# Tuning a nanobody against the Pam3 plug gp18 domain

The target is a cyanophage baseplate Pam3 plug gp18 domain-containing protein from Enterobacterales, or possibly one domain of it.

Target sequence: MIVINLADHNDFITEVLLDGQVYFLHFGWNSEWRQWEMGIENTRNERIIAGVPVNPFTDILGAYRRLAIPQGAFIVLLENGDTLGRQSFVTGLASLIYLTAEELDNANGNLVQALLRD

The site combines the target's N-terminus, several largely hydrophobic strands with their adjoining loops, and a helix near the C-terminus.

Starting nanobody: QVQLVESGGGLVQPGRSLRLSCAASGYTGTPKLMAWYRQAPGKQRELVASILYIGIADYADSVKGRFTISRDNGKNTVYLQMNSLKPEDTAVYYCNVRQGAYWGQGTQVTVSS

The two are predicted to dock like this:
Amino acid sequence: MIVINLADHNDFITEVLLDGQVYFLHFGWNSEWRQWEMGIENTRNERIIAGVPVNPFTDILGAYRRLAIPQGAFIVLLENGDTLGRQSFVTGLASLIYLTAEELDNANGNLVQALLRD
Amino acid sequence: QVQLVESGGGLVQPGRSLRLSCAASGYTGTPKLMAWYRQAPGKQRELVASILYIGIADYADSVKGRFTISRDNGKNTVYLQMNSLKPEDTAVYYCNVRQGAYWGQGTQVTVSS
């Protein structure tokens, strides 16, 4: 498991080492839809995914695993409620985690669903 | 108010073990992510271990294989079992909930001959 640190900005890029490879995660606060959006870029400056809505307790990039992205799961956990706000990461109410494919395979579907049911 | 209370620190010889505990009181529900950090004199605070409420854990490379994080969700308590302690493990150990939102006051661990 990897805990991904997020910045206190409306738009930012963070470098992460996932599954032995470096990626750049793009985060933006969409003020019109009042939601965080996520994208991922490789070290060759290719944007593999852009503008995916970040919903708490979901496998955020799960629909895109056929692309050349990390094969684990990106999940946002909220300590309270179901609403992910602009300040949720900086206040510590939200945490972004990455679970490796090995962790997902070792955790049966009931454990993964426990992360997604809160 | 949420309060974090660390315990179990002390002075021990190299190669010995300590078990740290941290209870989170006043917290509504089960903390999703709990962690141990440490800070040695003159150094920045560093992550030692973290654990999800479903029991998936992660460790710093420097403690992997020697330290074990665990939690009791019924008591909102996180533990750090520290085996094969080295002088380099000397630090103030801090408990953390909600990715830095709540911190304890810390417990001193000193590993010295």

Residues are numbered sequentially along each chain, without an antibody numbering scheme. The binder's CDR1 loop lies against target V3, F57, L77 and E79. CDR2 covers target M1, I97, L99, L111 and L115, and CDR3 reaches target E79, L93 and S95. All structures and outcomes here are computed, and none has been checked by experiment.

## Trial 1: T30S/A101G

What happens when the binder sheds two methyl groups, through T30S in CDR1 and A101G in CDR3? The variant ranks far worse than the starting design. Binder T30 only grazes target E79, as binder A101 does target T91 and G92, yet the variant has no reliable pose. Such light contacts do not explain the drop, and neither mutation can be singled out.

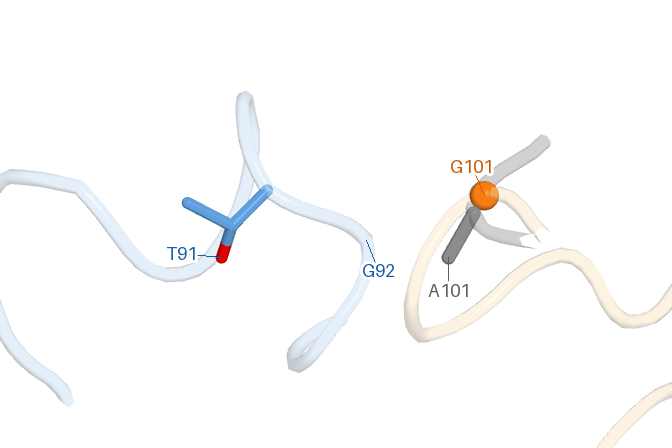
A101G beside target T91 and G92, with the variant laid onto the earlier pose, the old side chain gray, the new one orange and target residues blue. Throughout, dashed lines are the polar contacts of just the one model drawn; the text counts only contacts that most of the models share.

## Trial 2: I56G

How does the binder respond when I56G removes a CDR2 side chain? The mutation is predicted to be harmless, but brings no gain and is not kept. Binder I56 rests on target L99, whereas glycine merely brushes target M1 and L111. The lost contact appears dispensable.

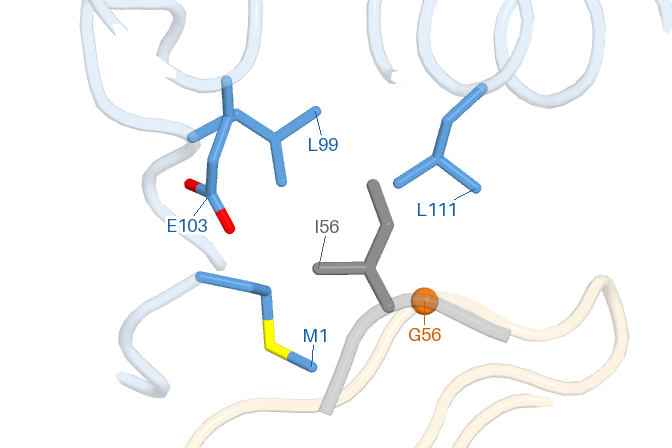
I56G with target M1, L99, E103 and L111.

## Trial 3: L33F

Does CDR1 suit the aromatic ring of L33F? This variant ranks worse, so the starting design remains the running best. Binder L33 sits against target V3, and with phenylalanine the complex cannot be placed with confidence. Both residues are hydrophobic, which suggests a problem of size or shape.

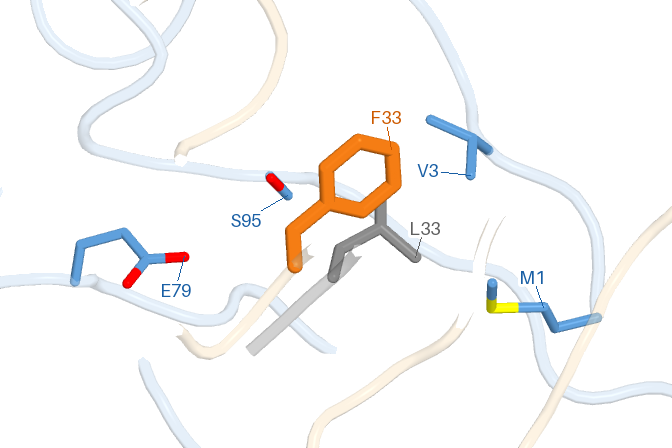
L33F with target M1, V3, E79 and S95.

## Trial 4: K32R

What comes of K32R, which trades one positive CDR1 residue for another? It is computed to be favorable and is carried forward. Like the lysine, binder R32 lies against target F57, L77 and E79, forms a salt bridge with target D118, and hydrogen bonds to target E79 through its own backbone. It adds a hydrogen bond to the backbone of target L78, so arginine's extra donors may account for the gain.

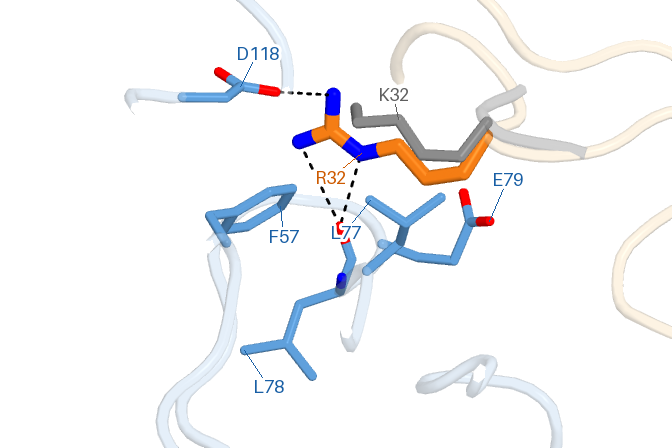
K32R among target F57, L77, L78, E79 and D118.

## Trial 5: L33F/Y53R

How does L33F in CDR1 fare alongside Y53R in CDR2? The pair ranks worse than the running best. Binder residue 33 moves from target V3 to target L77. Binder residue 53 exchanges aromatic packing on target L77 and L115 for hydrogen bonds to the backbone of target L115 and R117.

Binder R32 shifts too, leaving target L78 and E79 to bond with the target backbone at L115 and L116. The new bonds apparently fail to repay the losses. Since L33F is unfavorable alone, the effect of Y53R remains unclear.

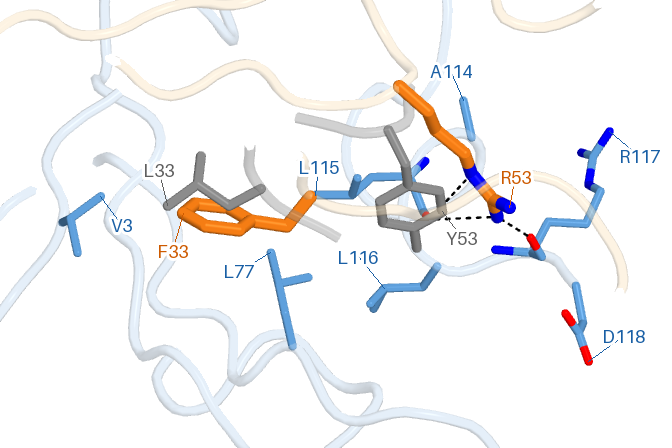
L33F/Y53R with target V3, L77 and A114 through D118.

## Trial 6: I54L

Can leucine stand in for its isomer in CDR2, as I54L? The swap is predicted to be very harmful. Binder I54 nestles against L111 and L115 on the target helix, and the variant finds no dependable pose. With size and hydrophobicity nearly unchanged, the fit probably depends on where the side chain branches.

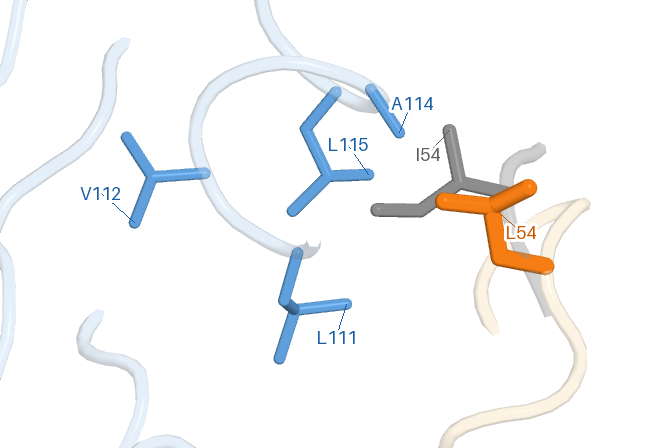
I54L beside target L111, V112, A114 and L115.

## Trial 7: R98F

What if R98F replaces a CDR3 charge with a ring? The design ranks worse. Binder R98 contacts target E79, G92 and L93 and hydrogen bonds to the backbone of target T91. Phenylalanine keeps only the E79 and G92 contacts, although binder Y27 and Y53 gain bonds to the target backbone. It may be that the ring retains arginine's bulk without its polar compensation.

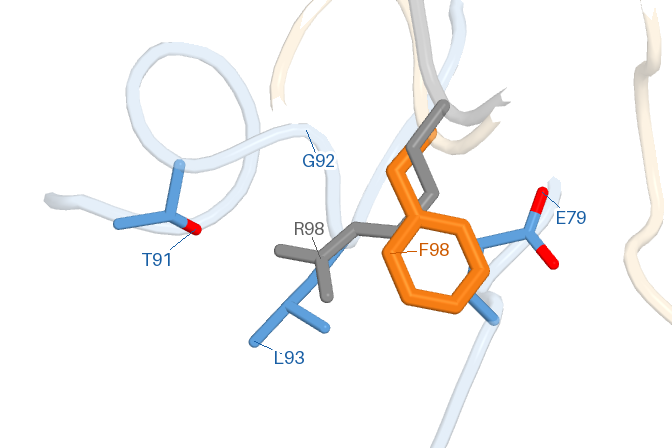
R98F with target E79, T91, G92 and L93.

## Trial 8: G29K/I54E

What do two new charges do, G29K in CDR1 and I54E in CDR2? Together they are computed to be strongly unfavorable, and no trustworthy pose results. Binder G29 hardly reaches target N80, while binder I54 lies on target L111 and L115. Burying glutamate against leucines is probably costly, but losing a flexible glycine could also matter.

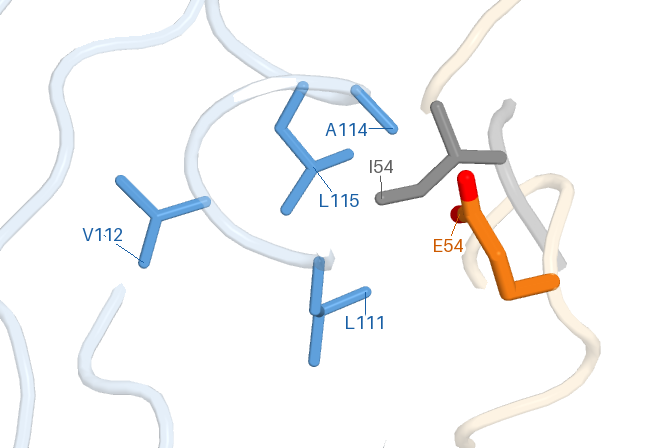
I54E beside target L111, V112, A114 and L115.

## Trial 9: L33W/I56V

What follows from enlarging a CDR1 side chain with L33W while trimming one in CDR2 with I56V? The variant ranks far worse. Binder L33 and I56 normally meet target V3 and L99, respectively, but now the binder's placement is uncertain. Earlier trials tolerate glycine at 56 and disfavor phenylalanine at 33, making tryptophan the likelier cause, though it is not tested alone.

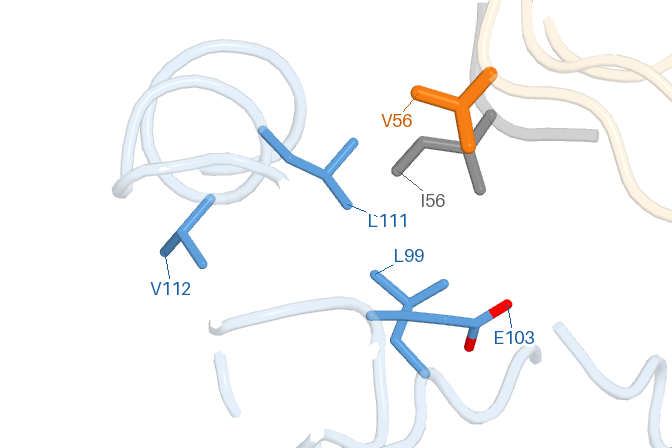
I56V with target L99, E103, L111 and V112.

## Trial 10: L52R

Does the long, charged side chain of L52R suit CDR2? It is predicted to be highly harmful. Binder L52 presses against target M1 and I97, and the arginine variant has no convincing pose. That nonpolar patch probably cannot replace the water a charged group gives up on burial.

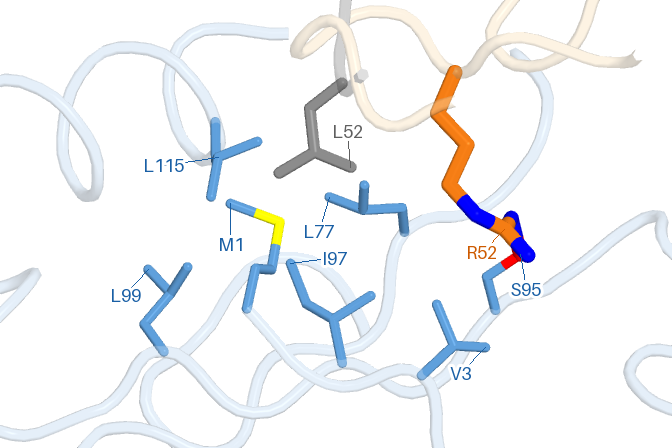
L52R among target residues including M1, V3, I97 and L99.

## Trial 11: S50D

How about S50D, which puts a short acid into CDR2? It ranks far worse, leaving the K32R design as the running best. Binder S50 only skims target M1, yet aspartate leaves the complex without a reliable arrangement. The contact alone does not explain this, though a partly buried charge might.

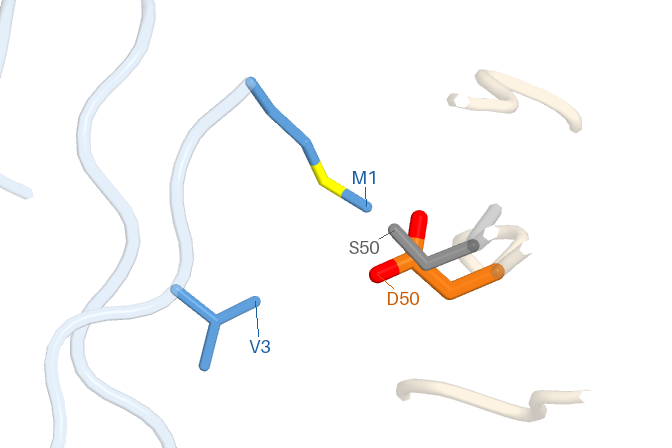
S50D near target M1 and V3.

## Trial 12: R98G

What happens when R98G strips a side chain from CDR3? The design ranks far better and becomes the running best. Binder residue 98 gives up its packing on target E79, G92 and L93 and its bond to the target T91 backbone, leaving faint contact with target E79, G92 and S95.

Meanwhile, binder Y27 settles onto target E79 and N80 and hydrogen bonds to the N80 backbone. Binder R32 loses its bond to target L78, and binder I56 and D58 ease away from target L99 and M1. Removing bulk plausibly lets the nanobody seat itself better, outweighing these losses.

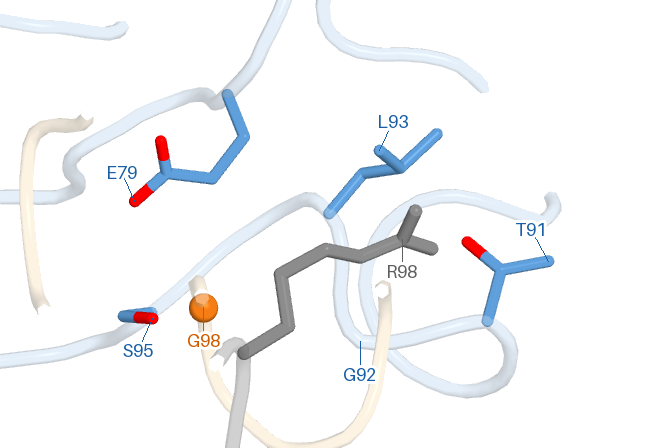
R98G with target E79, T91, G92, L93 and S95.

## Trial 13: G98W

How does the largest side chain do at this CDR3 position, as G98W? The mutation is computed to be very unfavorable. Binder G98 lies just within reach of target E79, G92 and S95, and tryptophan yields no credible pose. Its rigid double ring probably finds too little room.

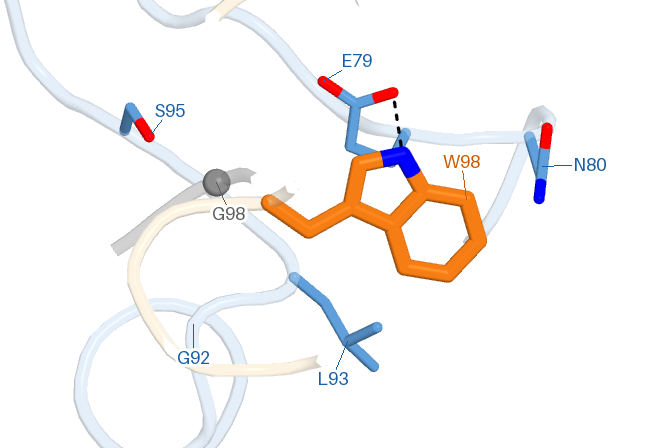
G98W with target E79, N80, G92, L93 and S95.

## Trial 14: R32K/D58S

What results from restoring the CDR1 lysine with R32K while D58S removes a CDR2 charge? The pair ranks better, and both mutations are carried forward. Binder K32 still meets target F57 and E79, but lacks arginine's contact with target L77 and salt bridge to target D118. Binder S58 rests on target M1, which aspartate only grazes.

Elsewhere, binder I56 regains target L99, and binder Q99 leaves target V3 while its backbone gains a hydrogen bond to target S95. A small neutral residue may suit the methionine better than an acid does, but the credit cannot be divided between the mutations.

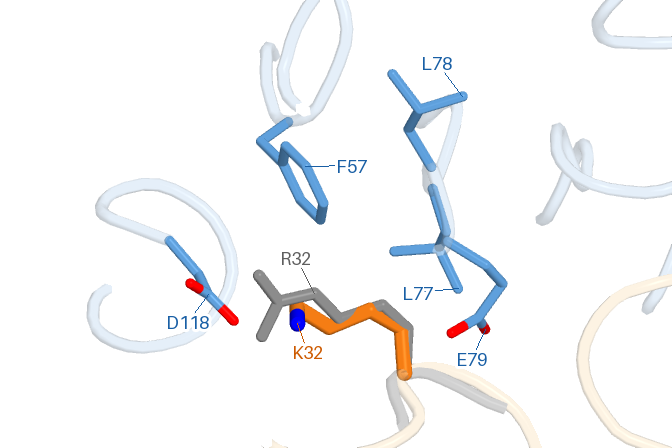
R32K among target F57, L77, L78, E79 and D118.

## Trial 15: A101Y

What does the added ring of A101Y do for CDR3? It ranks about the same, so alanine stays. Binder A101 lies on target G92 and L93, and tyrosine keeps both while reaching target E79. However, binder Y27 stops packing against target E79, as does binder Y102 against target L93. The gains and losses seem to cancel.

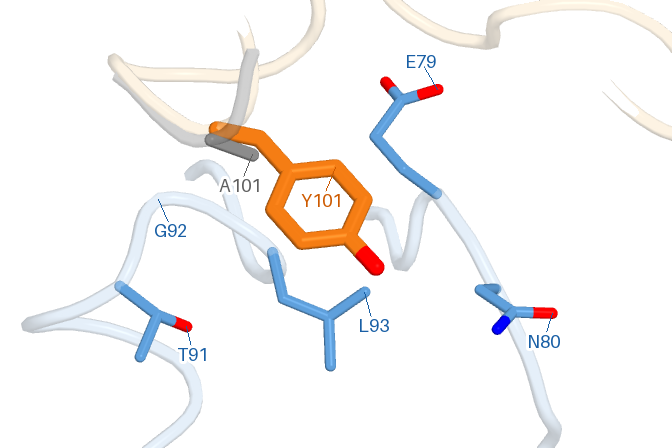
A101Y with target E79, N80, T91, G92 and L93.

## Trial 16: A101N

Does a polar amide suit the same position, as A101N? It is predicted to be very harmful. Binder N101 keeps alanine's contact with target G92, but both it and binder Y102 lose target L93. Alanine and tyrosine each cover that leucine, suggesting that this position needs to offer some nonpolar surface.

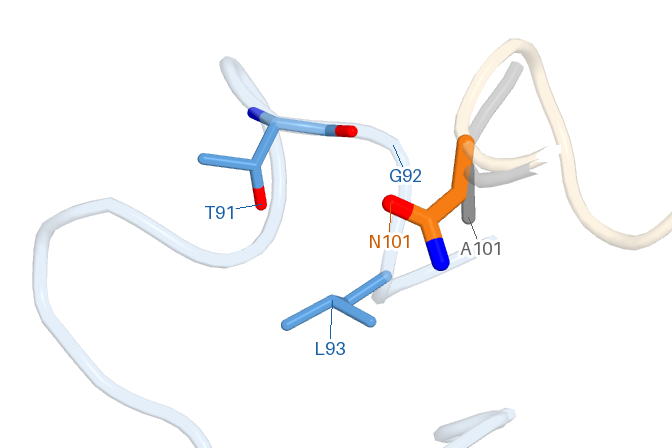
A101N beside target T91, G92 and L93.

## Trial 17: S58R

What if S58R puts a positive charge into CDR2? The variant ranks worse, and serine is retained. Either residue contacts target M1, so the local contacts do not explain the result. Farther away, binder Q99 loses hydrogen bonds with target I4 and S95, hinting that the longer side chain shifts the whole binder.

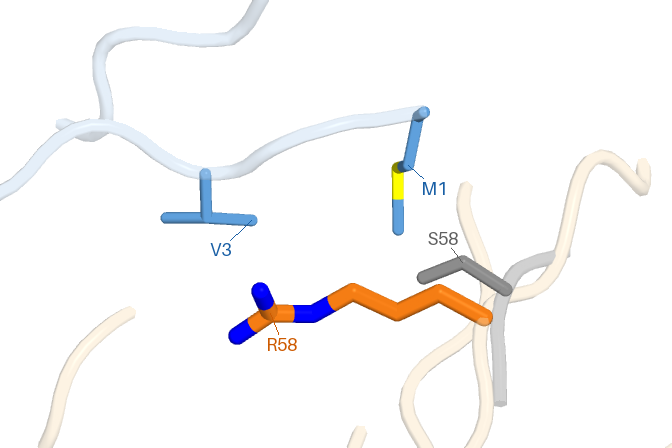
S58R near target M1 and V3.

## Trial 18: G98F

How does phenylalanine compare with glycine in CDR3, as G98F? It ranks far worse and is not kept. Binder F98 leans on target E79 and L93, where glycine makes little contact. Binder Y27 and V97 lose their packing on target E79, and binder Q99 gains a bond to target S95 but loses its backbone pairing with target G92. The ring appears to make its contacts at its neighbors' expense.

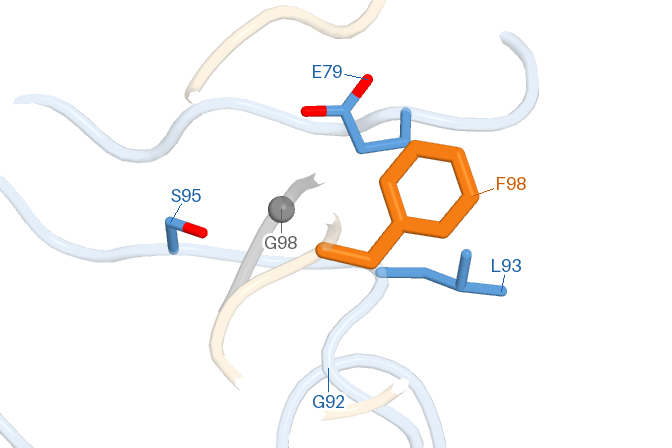
G98F with target E79, G92, L93 and S95.

## The resulting design: D58S/R98G

The overall best comes from trial 14. It ranks far better than the start and has a confidently predicted interface. Because binder position 32 returns to lysine, the net change is D58S/R98G.

Final nanobody: QVQLVESGGGLVQPGRSLRLSCAASGYTGTPKLMAWYRQAPGKQRELVASILYIGIASYADSVKGRFTISRDNGKNTVYLQMNSLKPEDTAVYYCNVGQGAYWGQGTQVTVSS

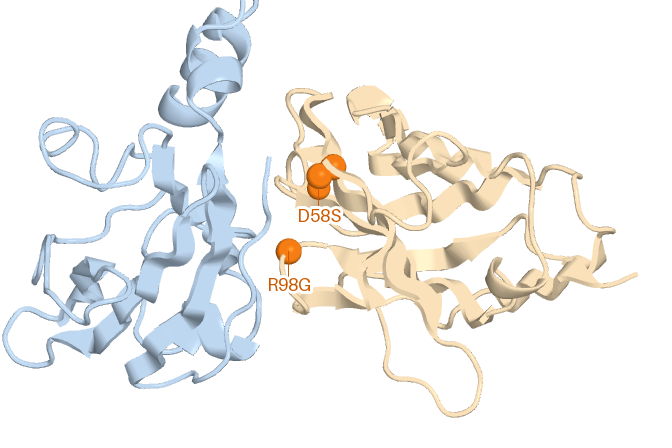
The final complex, with the target pale blue, the binder pale orange and the D58S/R98G changes as orange spheres.

## What this target wants from a binder

The predictions favor closely fitting hydrophobic side chains: binder L33 on target V3, binder L52 on target M1 and I97, and binder Y53 and I54 on the helix around target L115. Polar contacts complete the modelled interface. Binder Y27, K32 and Y102 engage the target's E79 and N80 loop, while binder Q99 hydrogen bonds with target I4, G92, S95 and L96.

On the binder, they also favor glycine at 98, apparently to let neighboring residues approach, and alanine or tyrosine at 101. Serine at 58 does well together with lysine at 32, and position 56 seems able to spare its side chain. They disfavor aromatic rings at 33, bulk at 98, aspartate at 50, arginine at 52 or 58, asparagine at 101, and even a change as modest as leucine at 54.